Mutating a minibinder against thiosulfate sulfurtransferase

The target is thiosulfate sulfurtransferase from Clostridia.

Target sequence: MVADVNDVRAAIGKEDAAIVDSRMPERFKGLVEPIDFKKGHIPSAVNFSWKENLKENGELKDIEEIKERFSPLKGKKDIIIYCGSGIDATFNFFTLDELGIKARVYIGSFSDWITYEDNEVIVEVC

Starting binder sequence: GLRKLKRFLREYGLKFEAFGIFVQVEIKNYTISIALMKRNRYKIMVIERNSKGRIKRVVAYLDFISEEELLKEIKKYLN

Predicted starting complex, target first:
């Protein structure tokens, strides 16, 4: 299940939609940007780092802990997941799938988003 | 690019899906996700699944590796 940049644009500001940023909090906030020429995140996005689903040893955390973490996404009619350039978001996709939560992946992710002149980015520095 | 990777997967008879810069391969109980990055480098994530197909753990996550290193990593799961 794949979303494009237009699907993401349509989801911004919709109460029954969610845009999920799978990256580390530092990149989401705009504090660190080692790869892309703009920093920050897509408007309306909420941060659910893909690594937060894992124990330190790489095992998946208990499913009940994961379910509680993703509870804000419960009931959303349209969930679009992204990261920097594709792969990290697929882990959140797989985890949500195990919870029975349908989502789509914006493969181009933040790197694609910032190539469009009219696309806004949000920075939470300070 | 992904041309050599896709040829390798076909030659080994491996089922894969591709979406632009992204390739996903299923080998035994592993799901292998591969992304093409800048300067012809790759990111790979290997997920181990249990007998019921549920995620057990991430067994490998390598960033910005060469094509040679990518193919070597994939070969670990062929046997």

All structures and effects on binding described here are computed, not measured.

What happens when the binder has glutamine in place of Phe22, asparagine in place of Lys43 and phenylalanine in place of Glu67?

Prediction: This candidate is expected to bind better and becomes the parent, the base for further mutations. Gln22 trades nonpolar contacts with the target's Ile87, Thr90 and Ile107 for hydrogen bonds to Thr90 and the Gly86 backbone. These may outweigh the lost salt bridge from Lys43 to target Asp88. Position 67 makes no lasting contact either way.

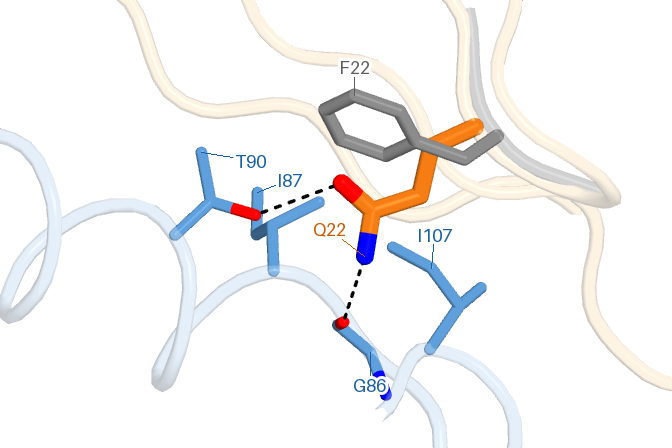
Glutamine (orange) in place of Phe22 (gray), with target Gly86, Ile87, Thr90 and Ile107 (blue). Throughout, dashed lines are the polar contacts of just the one model drawn; only those that persist from model to model count as bonds in the text.

What about valine in place of both Ile47 and Ile55, with serine in place of Arg49?

Prediction: These mutations are expected to hurt greatly. Val47 loses the target's Phe94, Val55 loses its packing against Phe91, Phe94 and Glu98, and Ser49 gives up faint contacts. Valine, one carbon smaller than isoleucine, probably leaves this aromatic patch poorly covered.

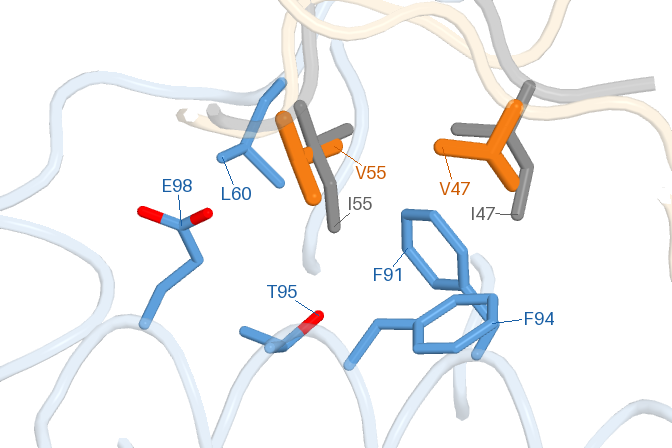
Valine in place of Ile47 and Ile55, near target Leu60, Phe91 and Phe94.

How does the binder fare with serine in place of Arg54 and alanine in place of Val58?

Prediction: It is predicted to bind far worse. Ala58 keeps its backbone hydrogen bond to target Gly58 but seems too small to reach Leu54 and Phe91. Ser54 forms a hydrogen bond to target Glu98, while the binder's Ile55 backbone loses its own.

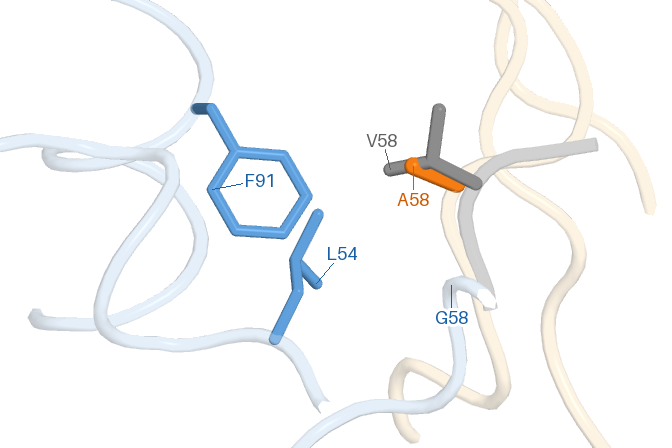
Alanine in place of Val58, with target Leu54, Gly58 and Phe91.

What follows from leucine in place of Ile47, methionine in place of Arg49 and glutamate in place of Tyr61?

Prediction: The set is predicted to be strongly deleterious, and the binder cannot be placed reliably. In the parent, Tyr61 lies against target Trp50 and Ile87 and hydrogen-bonds to Asp88, which might repel a glutamate.

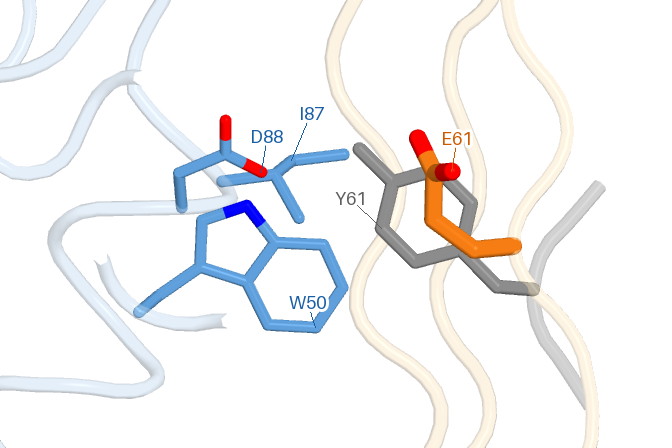
Glutamate in place of Tyr61, with target Trp50, Ile87 and Asp88.

And isoleucine in place of Met45, with asparagine in place of both Ile55 and Arg57?

Prediction: Far worse binding is expected, with no dependable model of the complex. Polar asparagine probably suits the target's Leu60, Phe91 and Phe94 poorly at position 55, and at 57 it cannot keep the salt bridge to target Glu59.

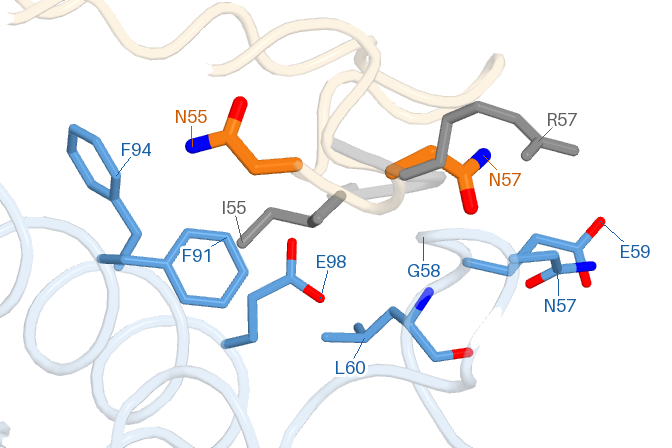
Asparagine in place of Ile55 and Arg57, overlaid on the parent's pose near target Glu59, Leu60 and Phe91.

What do alanine in place of Ile34 and phenylalanine in place of Ile55 do?

Prediction: They are expected to hurt badly, and the binding geometry becomes uncertain. Ile34 only grazes target Ile87, whereas Ile55 nestles among Leu60, Phe91 and Phe94, where a rigid ring may not fit.

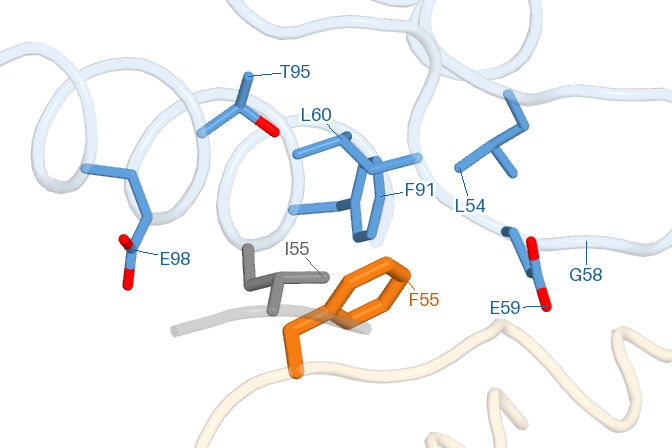
Phenylalanine in place of Ile55, near target Leu60, Phe91 and Glu98.

How about arginine in place of Ile21 and lysine in place of Gln22?

Prediction: This candidate is predicted to bind worse. Lys22 keeps the hydrogen bond to target Gly86 and meets Ile107, but loses the bond to Thr90, a plausible cost. Arg21, like the isoleucine, only skims the target from its loop.

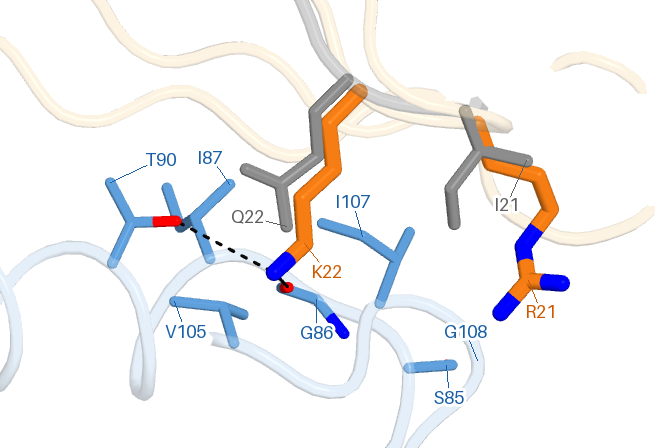
Arginine in place of Ile21 and lysine in place of Gln22, near target Gly86, Thr90 and Ile107.

What comes of serine in place of Ile21 and tyrosine in place of Ile44?

Prediction: The pair is predicted to be neutral, so the parent stays. Both positions remain at the fringe of the interface, which may explain their tolerance. The binder's Met37 picks up a contact with target Gly86.

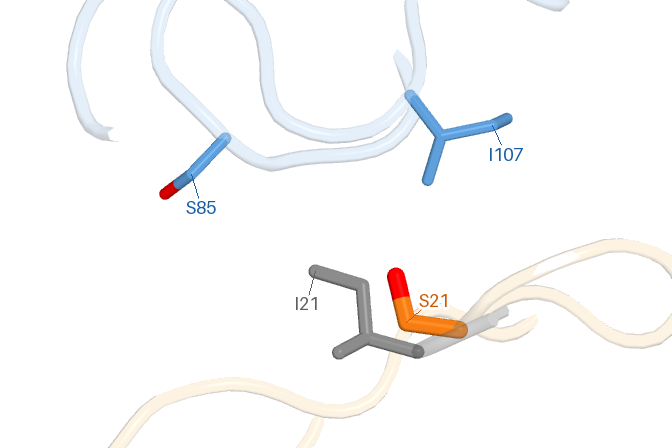
Serine in place of Ile21, with target Ser85 and Ile107.

What if the binder carries tryptophan in place of Tyr42 and lysine in place of Arg54?

Prediction: The mutations are expected to help, and both enter the parent. The contacts do not show why: Lys54 rests against target Glu98 as arginine does, and neither residue at 42 engages the target steadily.

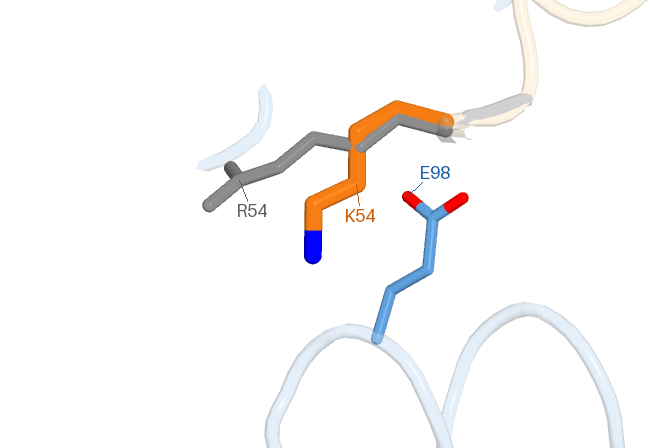
Lysine in place of Arg54, with target Glu98.

What about valine in place of Ile55, leucine in place of Arg57 and glutamine in place of Tyr61?

Prediction: Binding is predicted to be much worse, and no trustworthy arrangement emerges. The mutations remove the charge that pairs with target Glu59, the ring beside Trp50 and some bulk near Phe91, any of which could matter.

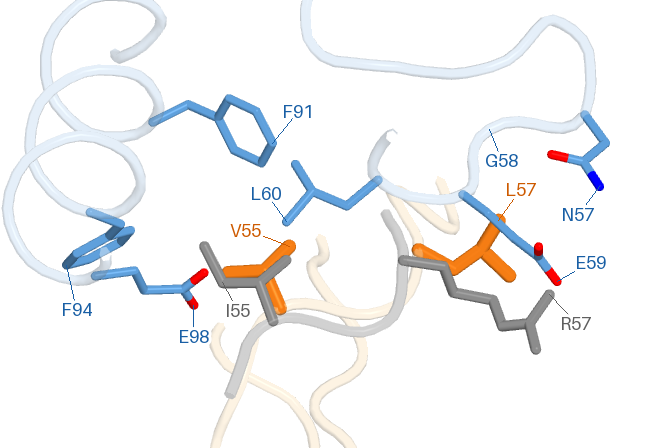
Valine in place of Ile55 and leucine in place of Arg57, near target Glu59, Leu60 and Phe91.

How do valine in place of Ile47 and glutamate in place of Ile55 fare?

Prediction: They are predicted to be highly deleterious. Glu55 keeps the isoleucine's contacts and adds a hydrogen bond to target Thr95, but its charge sits among nonpolar residues and near the negative Glu98, probably at a cost. The binder's Val47 and Thr31 both lose target Phe94.

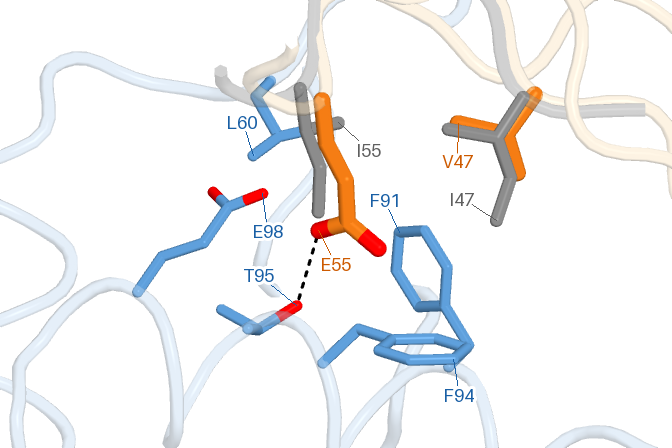
Valine in place of Ile47 and glutamate in place of Ile55, near target Phe94, Thr95 and Glu98.

And valine in place of both Ile21 and Ala35, with alanine in place of Ile44?

Prediction: This combination is expected to hurt. Position 35 shifts from target Gly86 to Ile87, and Val21 only brushes Ile107. The binder's Gln22 loses its hydrogen bond to Gly86 and its contact with Ile87, perhaps displaced by the bulkier Val35.

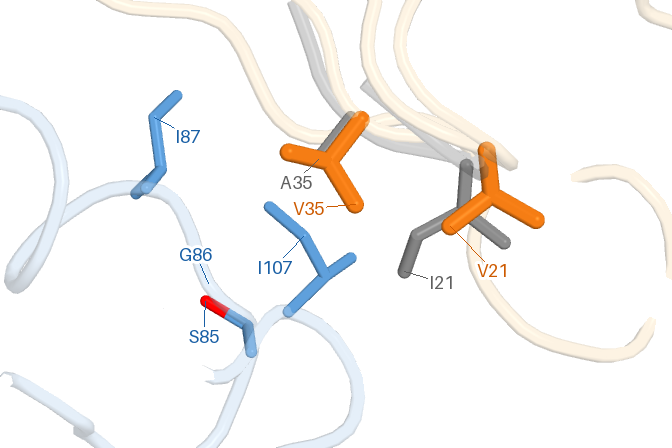
Valine in place of Ile21 and Ala35, near target Gly86, Ile87 and Ile107.

What is the effect of valine in place of Phe19 and glutamine in place of Met37?

Prediction: Binding is expected to stay about the same, and neither is kept. Position 19 moves from the target's Met1 and Val2 to Ile107, while Gln37 eases away from Ser85. A new hydrogen bond from binder Asn43 to the target's Ile87 backbone may compensate.

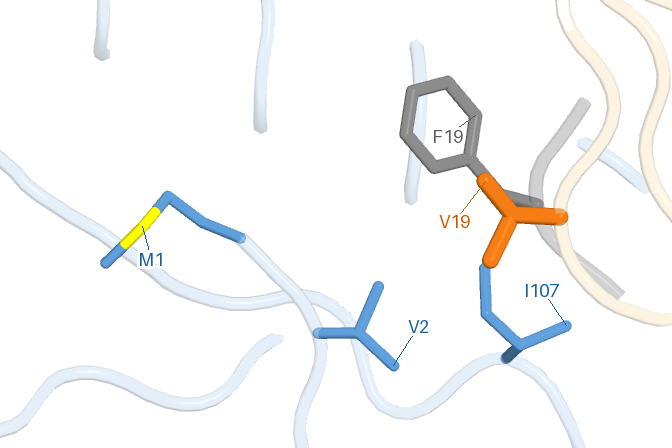
Valine in place of Phe19, with target Met1, Val2 and Ile107.

What happens with valine in place of Met45 and isoleucine in place of Lys56?

Prediction: The candidate is predicted to bind far worse. Met45 spans the target's Trp50, Ile87 and Phe91, but valine reaches only Ile87. Since Ile56 preserves the backbone hydrogen bond to target Leu60, the shortening at 45 is the likelier cause.

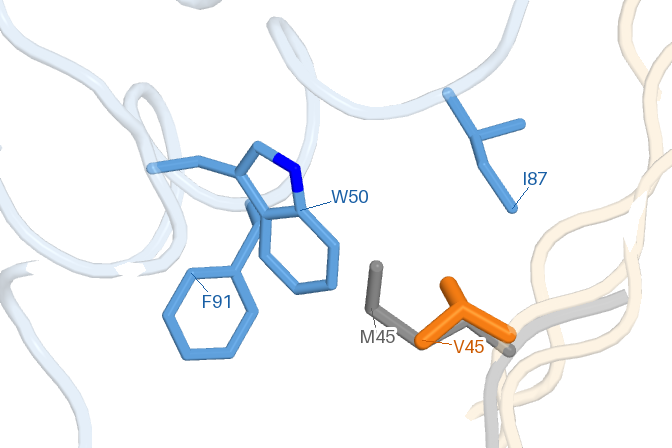
Valine in place of Met45, with target Trp50, Ile87 and Phe91.

How about histidine in place of Arg49 and leucine in place of Ile55?

Prediction: These are expected to hurt severely. Leu55 gains target Thr95 but loses Phe91, suggesting that branching matters as well as size. His49 also gives up the arginine's light touch on target Phe94 and Glu98.

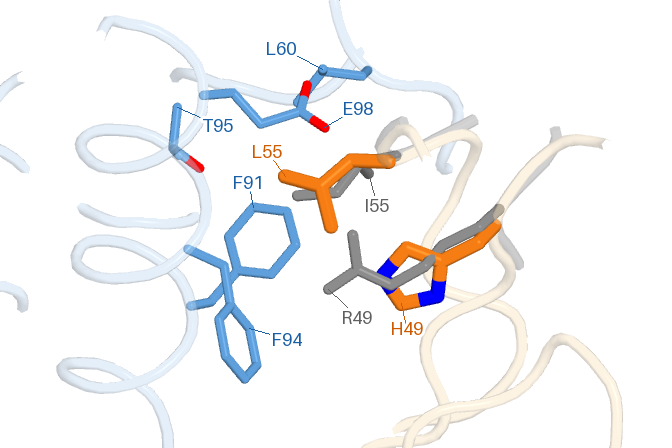
Histidine in place of Arg49 and leucine in place of Ile55, near target Phe91, Phe94 and Thr95.

What do isoleucine in place of Ser33 and arginine in place of Tyr61 do?

Prediction: Together they are predicted to be beneficial, and this candidate becomes the parent. Ile33 extends beyond serine's contact with target Ile87 to Thr90 and Phe94. Arg61 still lies along target Trp50 and Ile87 and turns the hydrogen bond with Asp88 into a salt bridge. Added nonpolar burial and charge pairing may both contribute.

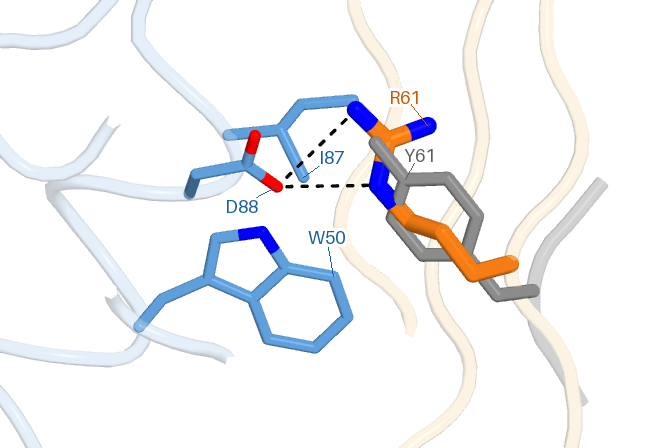
Arginine in place of Tyr61, with target Trp50, Ile87 and Asp88.

What follows from valine in place of Ile33 and leucine in place of Val58?

Prediction: A neutral effect is expected, leaving the parent unchanged. Val33 keeps the same partners. Leu58 holds target Leu54 and Gly58 and exchanges Phe91 for Trp50, which the binder's Arg61 releases. Both sites seem to accept a similar aliphatic residue.

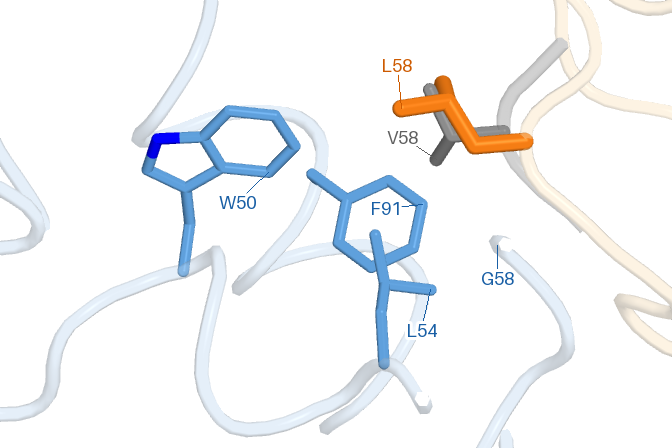
Leucine in place of Val58, with target Trp50, Leu54, Gly58 and Phe91.

What comes of alanine in place of Arg49 and arginine in place of Lys54?

Prediction: The pair is predicted to bind worse. Position 54 still meets target Glu98, but Ala49 loses glancing contacts with Phe94 and Glu98, and binder Arg61 slips off target Ile87. Either mutation could be responsible.

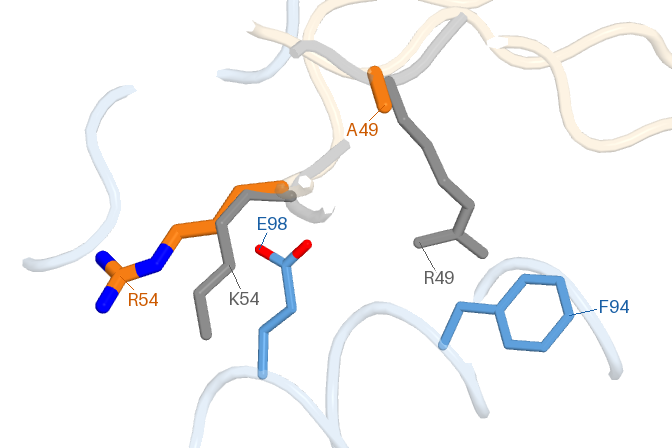
Alanine in place of Arg49 and arginine in place of Lys54, with target Phe94 and Glu98.

The best design carries Gln22, Ile33, Trp42, Asn43, Lys54, Arg61 and Phe67. It is predicted to bind far better than the start, with a confidently modelled interface.

Final sequence: GLRKLKRFLREYGLKFEAFGIQVQVEIKNYTIIIALMKRNRWNIMVIERNSKGKIKRVVARLDFISFEELLKEIKKYLN

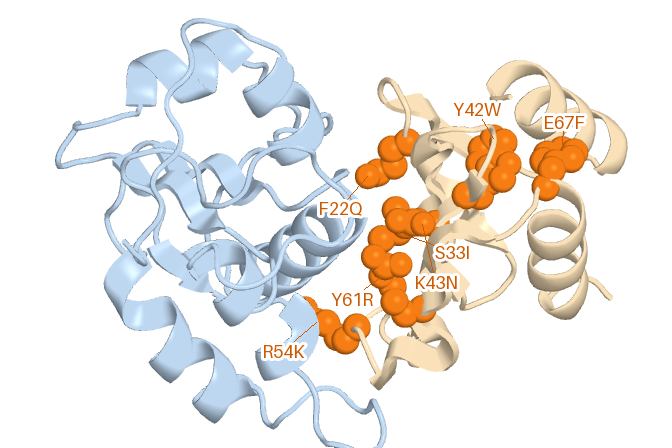
The final complex, with the target pale blue, the binder pale orange and its mutated side chains as orange spheres.

What does this target want from a binder?

The predictions favor nonpolar side chains covering the target's Trp50, Leu54, Leu60, Ile87, Phe91 and Phe94. On the binder, that means a long methionine at 45, isoleucine at 47 and 55, isoleucine or valine at 33, and valine or leucine at 58, on a strand whose backbone pairs with target Gly58 and Leu60. Around this core, they favor glutamine at 22 for hydrogen bonds to target Gly86 and Thr90, and arginines at 57 and 61 opposite target Glu59 and Asp88.

They disfavor shrinking binder positions 45, 47 or 58, putting glutamate near the target's acidic residues, and replacing Ile55 or Arg49. Every candidate combines mutations, so these preferences for single positions remain inferences.